# Shaping a minibinder against signal peptidase I

The target is signal peptidase I: MEITPVKMLDLPQIMAIEKSGFSEAEAGSEAAYRERIEKLADTFLVARDGAVVLGFIVGPAVGARYIEDEMFVETPTNLPRGGHQLVFTLAVSPLARHQQIGSQLLTALAEKAQADGRTSMALTCLERLIPFYERNGFINQGVANSEHAGENWYNLEKVWD

The starting binder: MIEYYLRMIAEGLRSVSREEAEEHLRETKAYFERVIREAEGDPRLREALEELRERLVELGVISKEKAGSLEKFKYALRKFMSQ

In silico complex, binder last:
């Protein structure tokens, strides 16, 4: 298993993973993911076993410290350096047998973010995922000011030593 | 699960250049060698391998003549990846 930048040829496997984790109404569209591969290539990482995609992590590096709803309407442009790393999606294939792929993707993006001078990494997640992110060094910042599908989302943030 | 991923790889090739496809094949040679070995006894994997054949011919990675049969295609693909 290795973690590499995304390639456009990965798109069908990325869509398969996305659809496995979300309803058709909630899953990001193929067009949205194509745009993310094009605009966020520097911060879109794939865990792979050769030709097989096992999982991915994607998000923009921006001036804002936390995710905002408008970022899902129009994909931000990455800052070349500095700012904050955000995570739009962390997803692992249900068919993957490797444990800790999600944690390895988080580590890889955080390392890249540190190398690029970002000062933190942040995301929103459902309540049931908070323990997973806490084990990965994130601190729960409380309920986010957005509600999706009638559920509360929480801001989680990792700041480097 | 090899057939499932091969179909998605073949679909992904619709979105890339010949050069990107060639690089991917060389980088992931072990996977495609396994596909070729296992296709003998697996009709669904053979179908997926036919899809790959079509994509690589469309891209010009393997000539139509060298891909004139599945057996010729398997040979040509191995030879290509060994370069």
């Amino acid at each position: 298993m290795e973690i590499t930048p995304v390639k456009m040829l990965d798109l069908p496997q990325i869509m398969a993973i996305e659809k496995s984790g979300f309803s058709e109404a909630e899953a990001g569209s193929e067009a949205a993911y194509r745009e993310r591969i094009e605009k966020l290539a520097d911060t879109f990482l794939v865990a792979r076993d050769g030709a097989v995609v096992l999982g991915f992590i994607v998000g923009p590096a921006v001036g804002a410290r936390y995710i905002e709803d408008e970022m899902f309407v129009e994909t931000p442009t990455n800052l070349p350096r500095g700012g904050h790393q955000l995570v739009f999606t962390l997803a692992v294939s249900p068919l993957a047998r490797h444990q800790q792929i999600g944690s390895q993707l988080l580590t890889a993006l955080a390392e890249k973010a540190q190398a690029d001078g970002r000062t933190s990494m942040a995301l929103t997640c459902l309540e049931r995922l908070i323990p997973f992110y806490e084990r990965n060094g994130f601190i729960n910042q409380g309920v986010a000011n957005s509600e999706h599908a009638g559920e509360n989302w929480y801001n989680l943030e990792k700041v480097w030593d | 699960m090899i057939e499932y991923y091969l179909r998605m790889i073949a679909e992904g090739l619709r979105s890339v250049s010949r050069e990107e496809a060639e690089e991917h094949l060389r980088e992931t040679k072990a996977y495609f060698e396994r596909v070729i070995r296992e296709a003998e006894g697996d009709p669904r994997l053979r179908e997926a391998l036919e899809e790959l054949r079509e994509r690589l011919v469309e891209l010009g990675v393997i000539s139509k003549e060298k891909a004139g049969s599945l057996e010729k295609f398997k040979y040509a693909l191995r030879k290509f990846m060994s370069q």

All structures and outcomes here are computed predictions, and real binding may differ.

## Helix 1 and the target's Val52 and Pro12

Should we expect tighter or looser binding after the binder mutations Tyr5→Phe + Glu27→Asp? Far looser, by prediction, so the starting design remains our reference, the best design so far. In it, Tyr5 rests against target Val52, while Glu27, on helix 2, forms a salt bridge with target Lys7. With a hydroxyl removed and the acid shortened, the binder can no longer be placed reliably. This round cannot tell us which mutation is responsible.

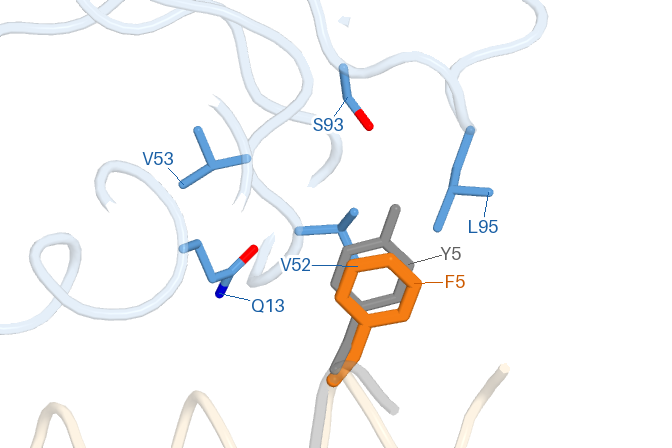
Tyr5→Phe overlaid on the reference pose, with the old side chain in gray, the new in orange, and target Gln13, Val52 and Leu95 in blue. Dashes in these pictures mark polar contacts in a single prediction; the discussion ignores those that don't recur across predictions.

Does Tyr5→Thr cost us any predicted binding? Yes, it does, and we keep tyrosine. Threonine still touches target Val52 and adds Ala51. Elsewhere, binder Met1 reaches target Leu95, and binder Ile9 and Leu13 reach target Leu9. These added contacts do not explain the loss, though a small side chain may be a poor substitute for a broad ring.

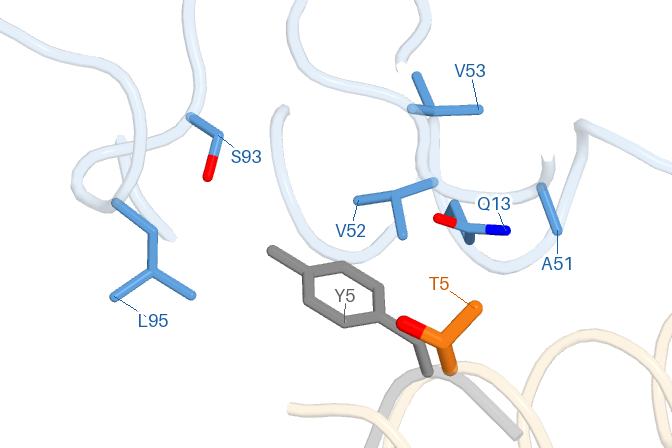
Tyr5→Thr beside target Gln13, Ala51, Val52 and Leu95.

How does Gly12→Phe compare with the reference in predicted affinity? It falls far short and is dropped. Binder Gly12 only grazes target Leu9 and Pro12, and the variant finds no dependable position on the target. Light contact need not mean spare room: having no side chain may be what lets helix 1 come so close.

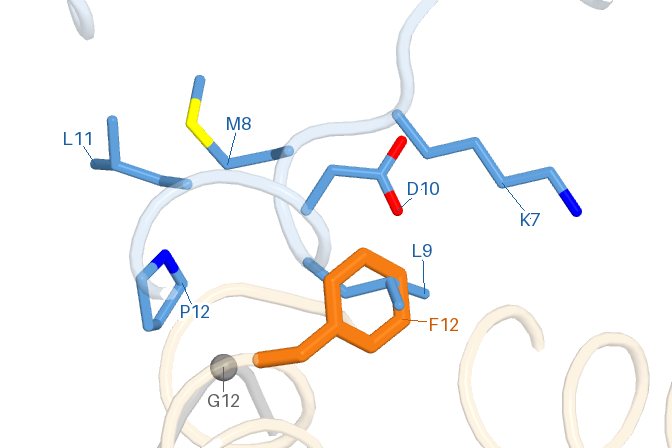
Gly12→Phe overlaid on the reference pose, near target Leu9 and Pro12.

## Helix 2 and the loop around target Ala51

Is predicted binding gained or reduced with Tyr31→Trp? Gained, and this variant becomes the reference. Tyrosine lay against target Ala51, whereas tryptophan covers both Ala51 and Val52. Its larger double ring probably buries more of this nonpolar patch, where the target's loop runs into a strand.

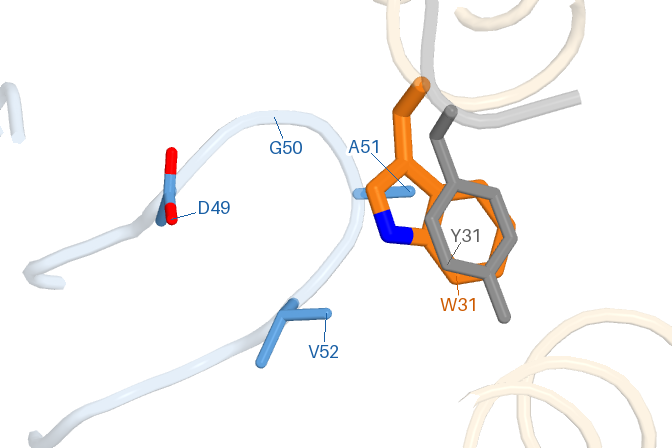
Tyr31→Trp beside target Asp49, Gly50, Ala51 and Val52.

Is modelled binding preserved, improved or reduced following Phe32→Arg? Sharply reduced, so Phe32 stays. It hardly brushes target Ala51, yet arginine leaves the binder's placement uncertain. So faint a contact explains little. Perhaps the ring supports the binder's own fold, a job poorly suited to a charged side chain.

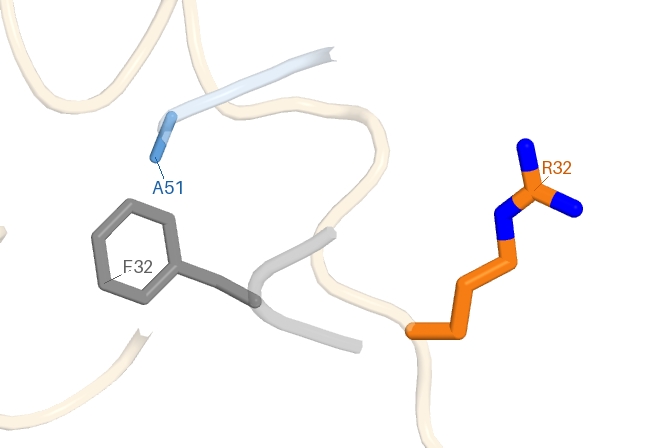
Phe32→Arg overlaid on the reference pose, near target Ala51.

Can you tell whether Val16→Glu + Thr28→Asn affects binding in the model? It seems to: predicted binding weakens greatly, and neither mutation is kept. Val16, in a binder loop, touched target Met8 and Leu9; glutamate retains only Leu9 and hydrogen-bonds to its backbone. Asn28 keeps threonine's contacts with target Gly50 and Ala51 and adds a hydrogen bond to the Ala51 backbone. The new bonds may not repay the cost of stripping water from these polar groups, although we cannot separate the two effects.

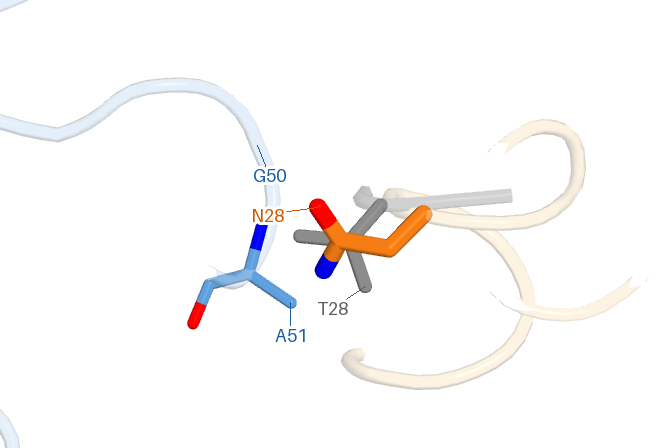
Thr28→Asn beside target Gly50 and Ala51.

Tighter or looser in the prediction after Thr28→Leu? Much looser, and the reference stands. Threonine sits against target Gly50 and Ala51, while leucine yields no convincing complex. Those small target residues probably bring the loop's backbone close to helix 2, leaving little space for a longer side chain.

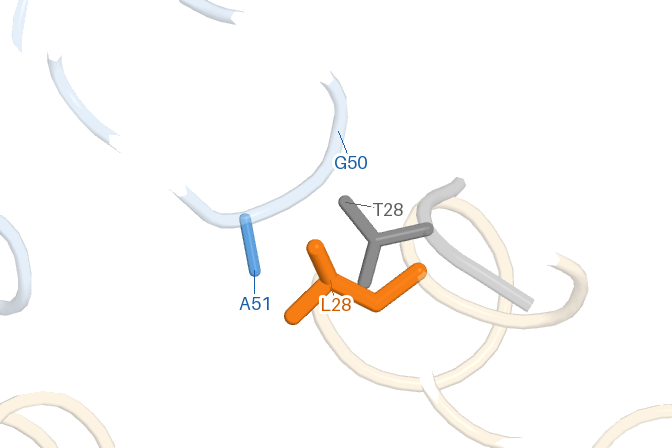
Thr28→Leu overlaid on the reference pose, near target Gly50 and Ala51.

Does Tyr5→Leu + Thr28→Ala cost us anything? Yes, a great deal of predicted binding is lost, and we discard the pair. In the current reference, Tyr5 touches target Gln13 and Val52, but leucine holds only Val52. Alanine still meets target Gly50 and Ala51, while binder Ser15 gains contact with target Met8 and binder Phe32 with target Ala51. Either smaller side chain could fill its place less well, even where it keeps the same neighbours.

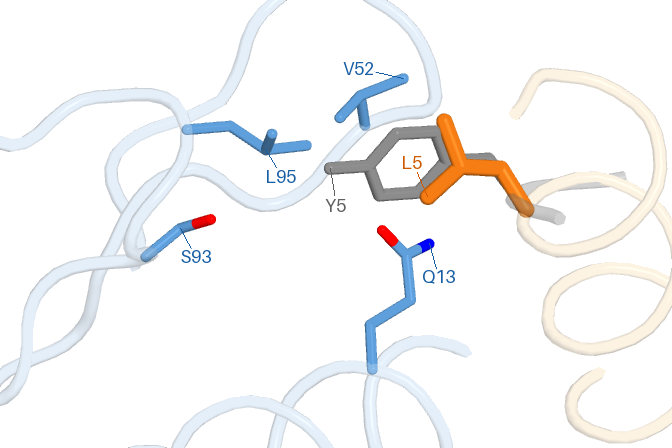
Tyr5→Leu beside target Gln13, Val52, Ser93 and Leu95.

## Between the target's Leu9 helix and Ala51 loop

How does the modelled affinity of His24→Phe measure up? It outperforms the reference and takes its place. Histidine, on helix 2, touched target Leu9 and Ala51; phenylalanine keeps both and adds Lys7. A nonpolar ring plausibly suits these two hydrophobic residues and the hydrocarbon stem of lysine better than a polar imidazole does.

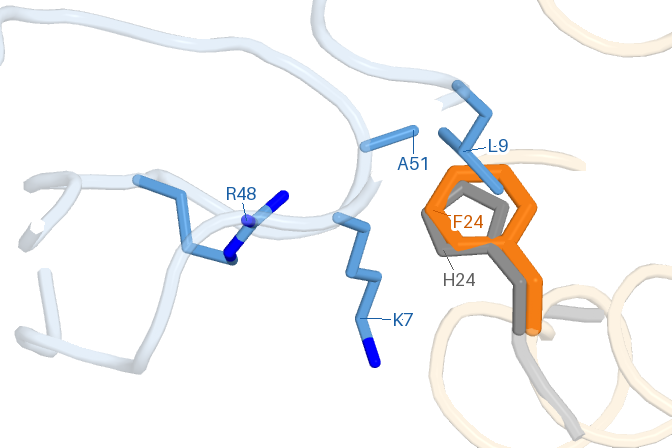
His24→Phe among target Lys7, Leu9, Arg48 and Ala51.

Do we gain or lose predicted binding with Gly12→Arg + Val16→Ile? We lose heavily, and neither goes forward. Gly12 skimmed target Leu9 and Pro12, and Val16 leaned on that same leucine; the variant has no trustworthy bound arrangement. Crowding by arginine would agree with the phenylalanine result at binder position 12, but isoleucine may contribute too.

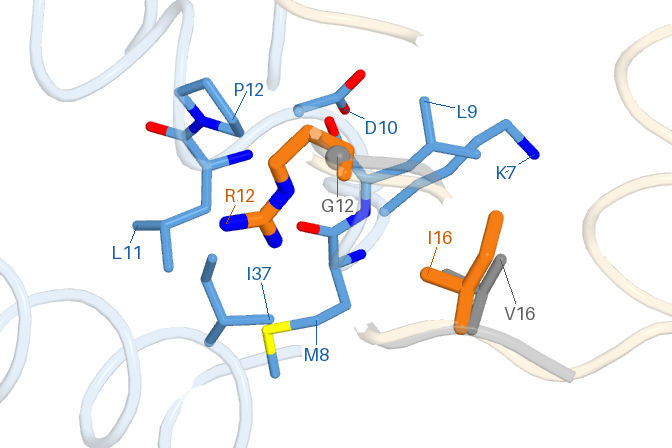
Gly12→Arg + Val16→Ile overlaid on the reference pose, near target Met8, Leu9 and Pro12.

Following Thr28→Val + Trp31→Tyr, is computed binding preserved, improved or reduced? Greatly reduced, so Thr28 and Trp31 remain. Together they covered target Gly50, Ala51 and Val52, and without them the model cannot settle on a placement. Tyrosine undoes an earlier gain, while valine swaps threonine's hydroxyl for a methyl at similar size. That hydroxyl may matter, but this round does not isolate it.

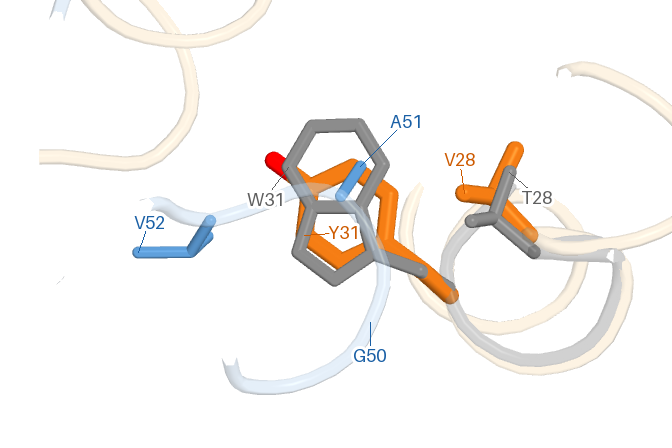
Thr28→Val + Trp31→Tyr overlaid on the reference pose, near target Gly50, Ala51 and Val52.

Would you say Val16→Met makes a difference? It seems to: expected binding weakens severely, and we retain valine. Valine nestles against target Leu9, whereas methionine leaves the docking in doubt. Both are hydrophobic, so the likely issue is shape, with a compact side chain fitting where a long, flexible one does not.

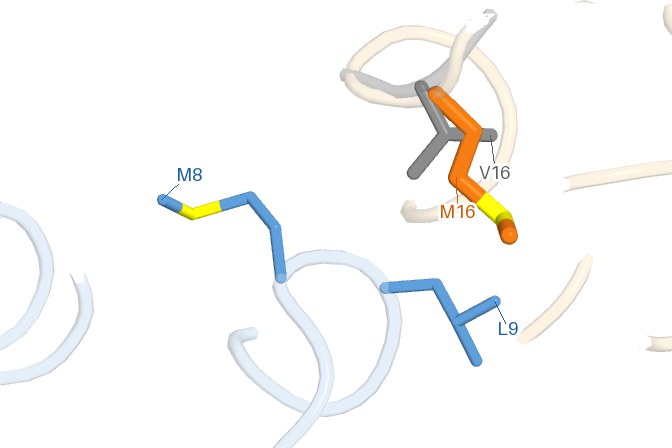
Val16→Met overlaid on the reference pose, near target Met8 and Leu9.

Is modelled binding tighter or looser after Glu11→Gln? Neither, really, and the reference keeps Glu11. Both side chains lie against target Pro12. They have similar shapes, and proline offers no charge to pair with, which suggests that the negative charge does little here.

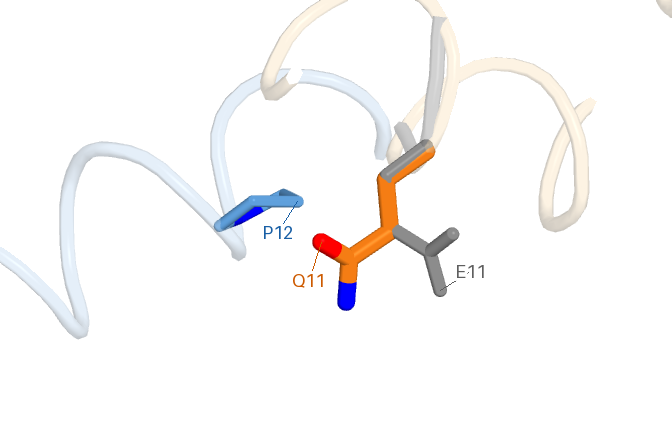
Glu11→Gln beside target Pro12.

Is there a cost to Phe24→Met? Yes, predicted binding drops, so Phe24 stays. Methionine keeps target Leu9 and Ala51 but loses Lys7, and binder Trp31 slips off target Ala51. There are additions too: binder Tyr5 hydrogen-bonds to target Ser93 and touches Leu95, and binder Leu13 meets target Leu9. They apparently do not compensate for the flat ring, which may help seat helix 2.

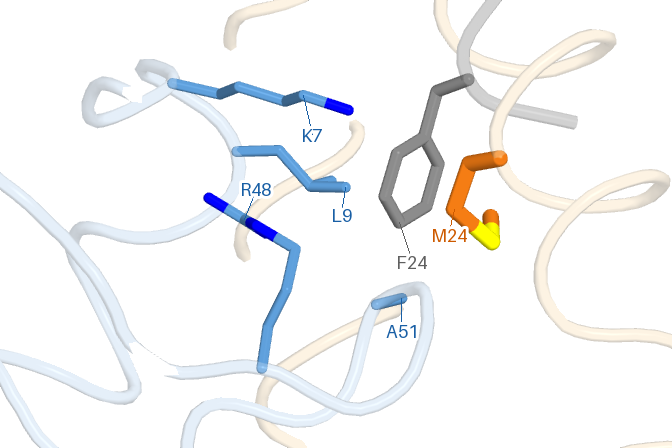
Phe24→Met among target Lys7, Leu9, Arg48 and Ala51.

## Along helix 1, near target Gln13 and Leu95

Where does Ile2→Asn + Ile9→Val stand in predicted affinity? Ahead of the reference, so both mutations are carried forward. Binder position 2 makes no consistent target contact before or after. Ile9 pressed against target Ala51, while the shorter valine only brushes Gln13 and Ala51. Meanwhile, binder Tyr5 gains target Leu95, and binder Trp31 gains target Gly50. Trimming position 9 might let the aromatic rings settle closer, but neither mutation was tested alone.

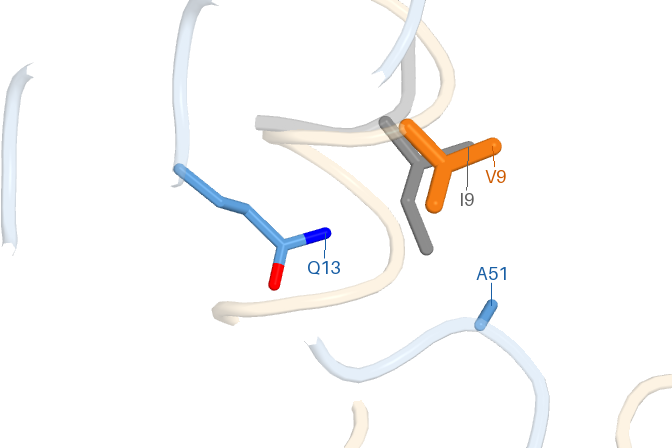
Ile9→Val beside target Gln13 and Ala51.

Is computed binding gained or reduced with Gly12→Pro? Reduced by a wide margin, and glycine stays. Its glancing approach to target Leu9 and Pro12 gives way to a complex that cannot be predicted with any assurance. Proline adds bulk and lacks the backbone NH needed for a helical hydrogen bond, so it could both crowd the target and distort helix 1.

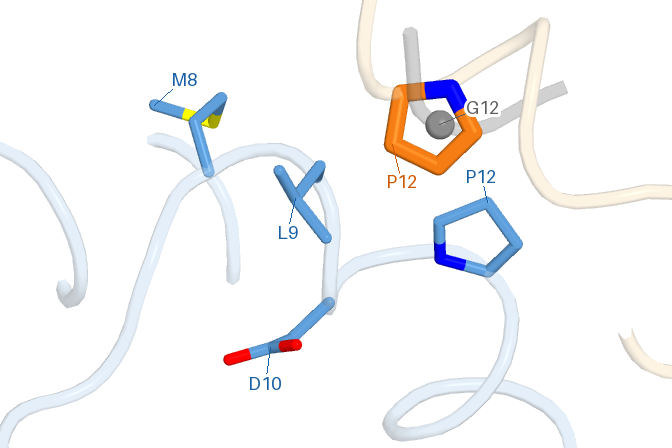
Gly12→Pro overlaid on the reference pose, near target Leu9 and Pro12.

Does Tyr5→Asp preserve, improve or reduce predicted binding? It reduces it, and the reference is unchanged. Tyrosine spans target Gln13, Val52 and Leu95, but aspartate reaches only Val52. The likely penalty is lost coverage, along with a charge placed beside a nonpolar surface.

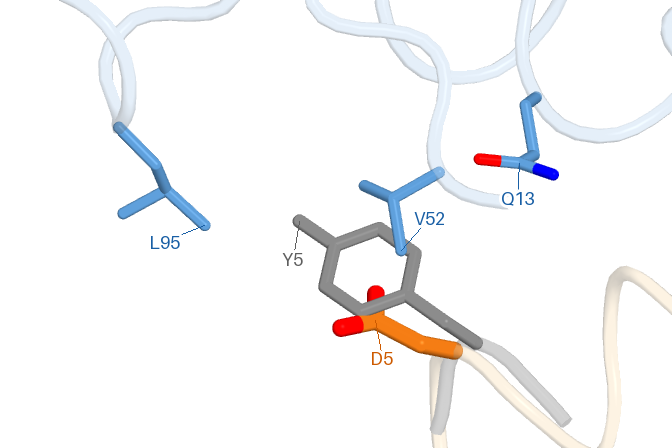
Tyr5→Asp beside target Gln13, Val52 and Leu95.

## The interface as a whole

The best design carries Ile2→Asn + Ile9→Val + His24→Phe + Tyr31→Trp. It is predicted to bind far better than the starting binder, and its interface is modelled with confidence.

Its sequence: MNEYYLRMVAEGLRSVSREEAEEFLRETKAWFERVIREAEGDPRLREALEELRERLVELGVISKEKAGSLEKFKYALRKFMSQ

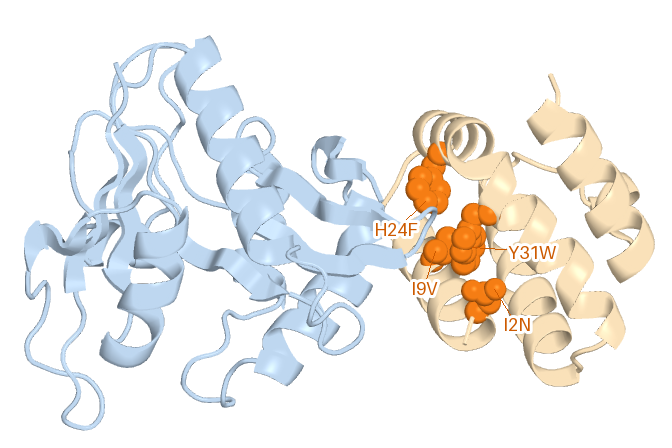
The final complex, with the target in pale blue, the binder in pale orange, and side chains that differ from the start as orange spheres.

So what does this target want from a binder? The predictions favor broad aromatic side chains at three positions: Tyr5 across target Gln13, Val52 and Leu95; Phe24 against target Lys7, Leu9 and Ala51; and Trp31 over target Gly50, Ala51 and Val52. They also favor small residues where the approach seems close: Gly12 by target Leu9 and Pro12, Val16 on target Met8 and Leu9, and Thr28 on target Gly50 and Ala51. Asn2 and Val9 are favored as a pair.

Around these, binder Met8 lies on target Pro12 and Gln13, binder Ser15 hydrogen-bonds to target Arg34, and binder Glu27 pairs with target Lys7, though none was mutated alone. Binder position 11 accepts either glutamate or glutamine.

The predictions argue against adding bulk at binder positions 12, 16 and 28, or giving up the rings at 5, 24 and 32. They also caution against chasing contacts for their own sake, since several variants gained neighbours or hydrogen bonds and still lost predicted affinity.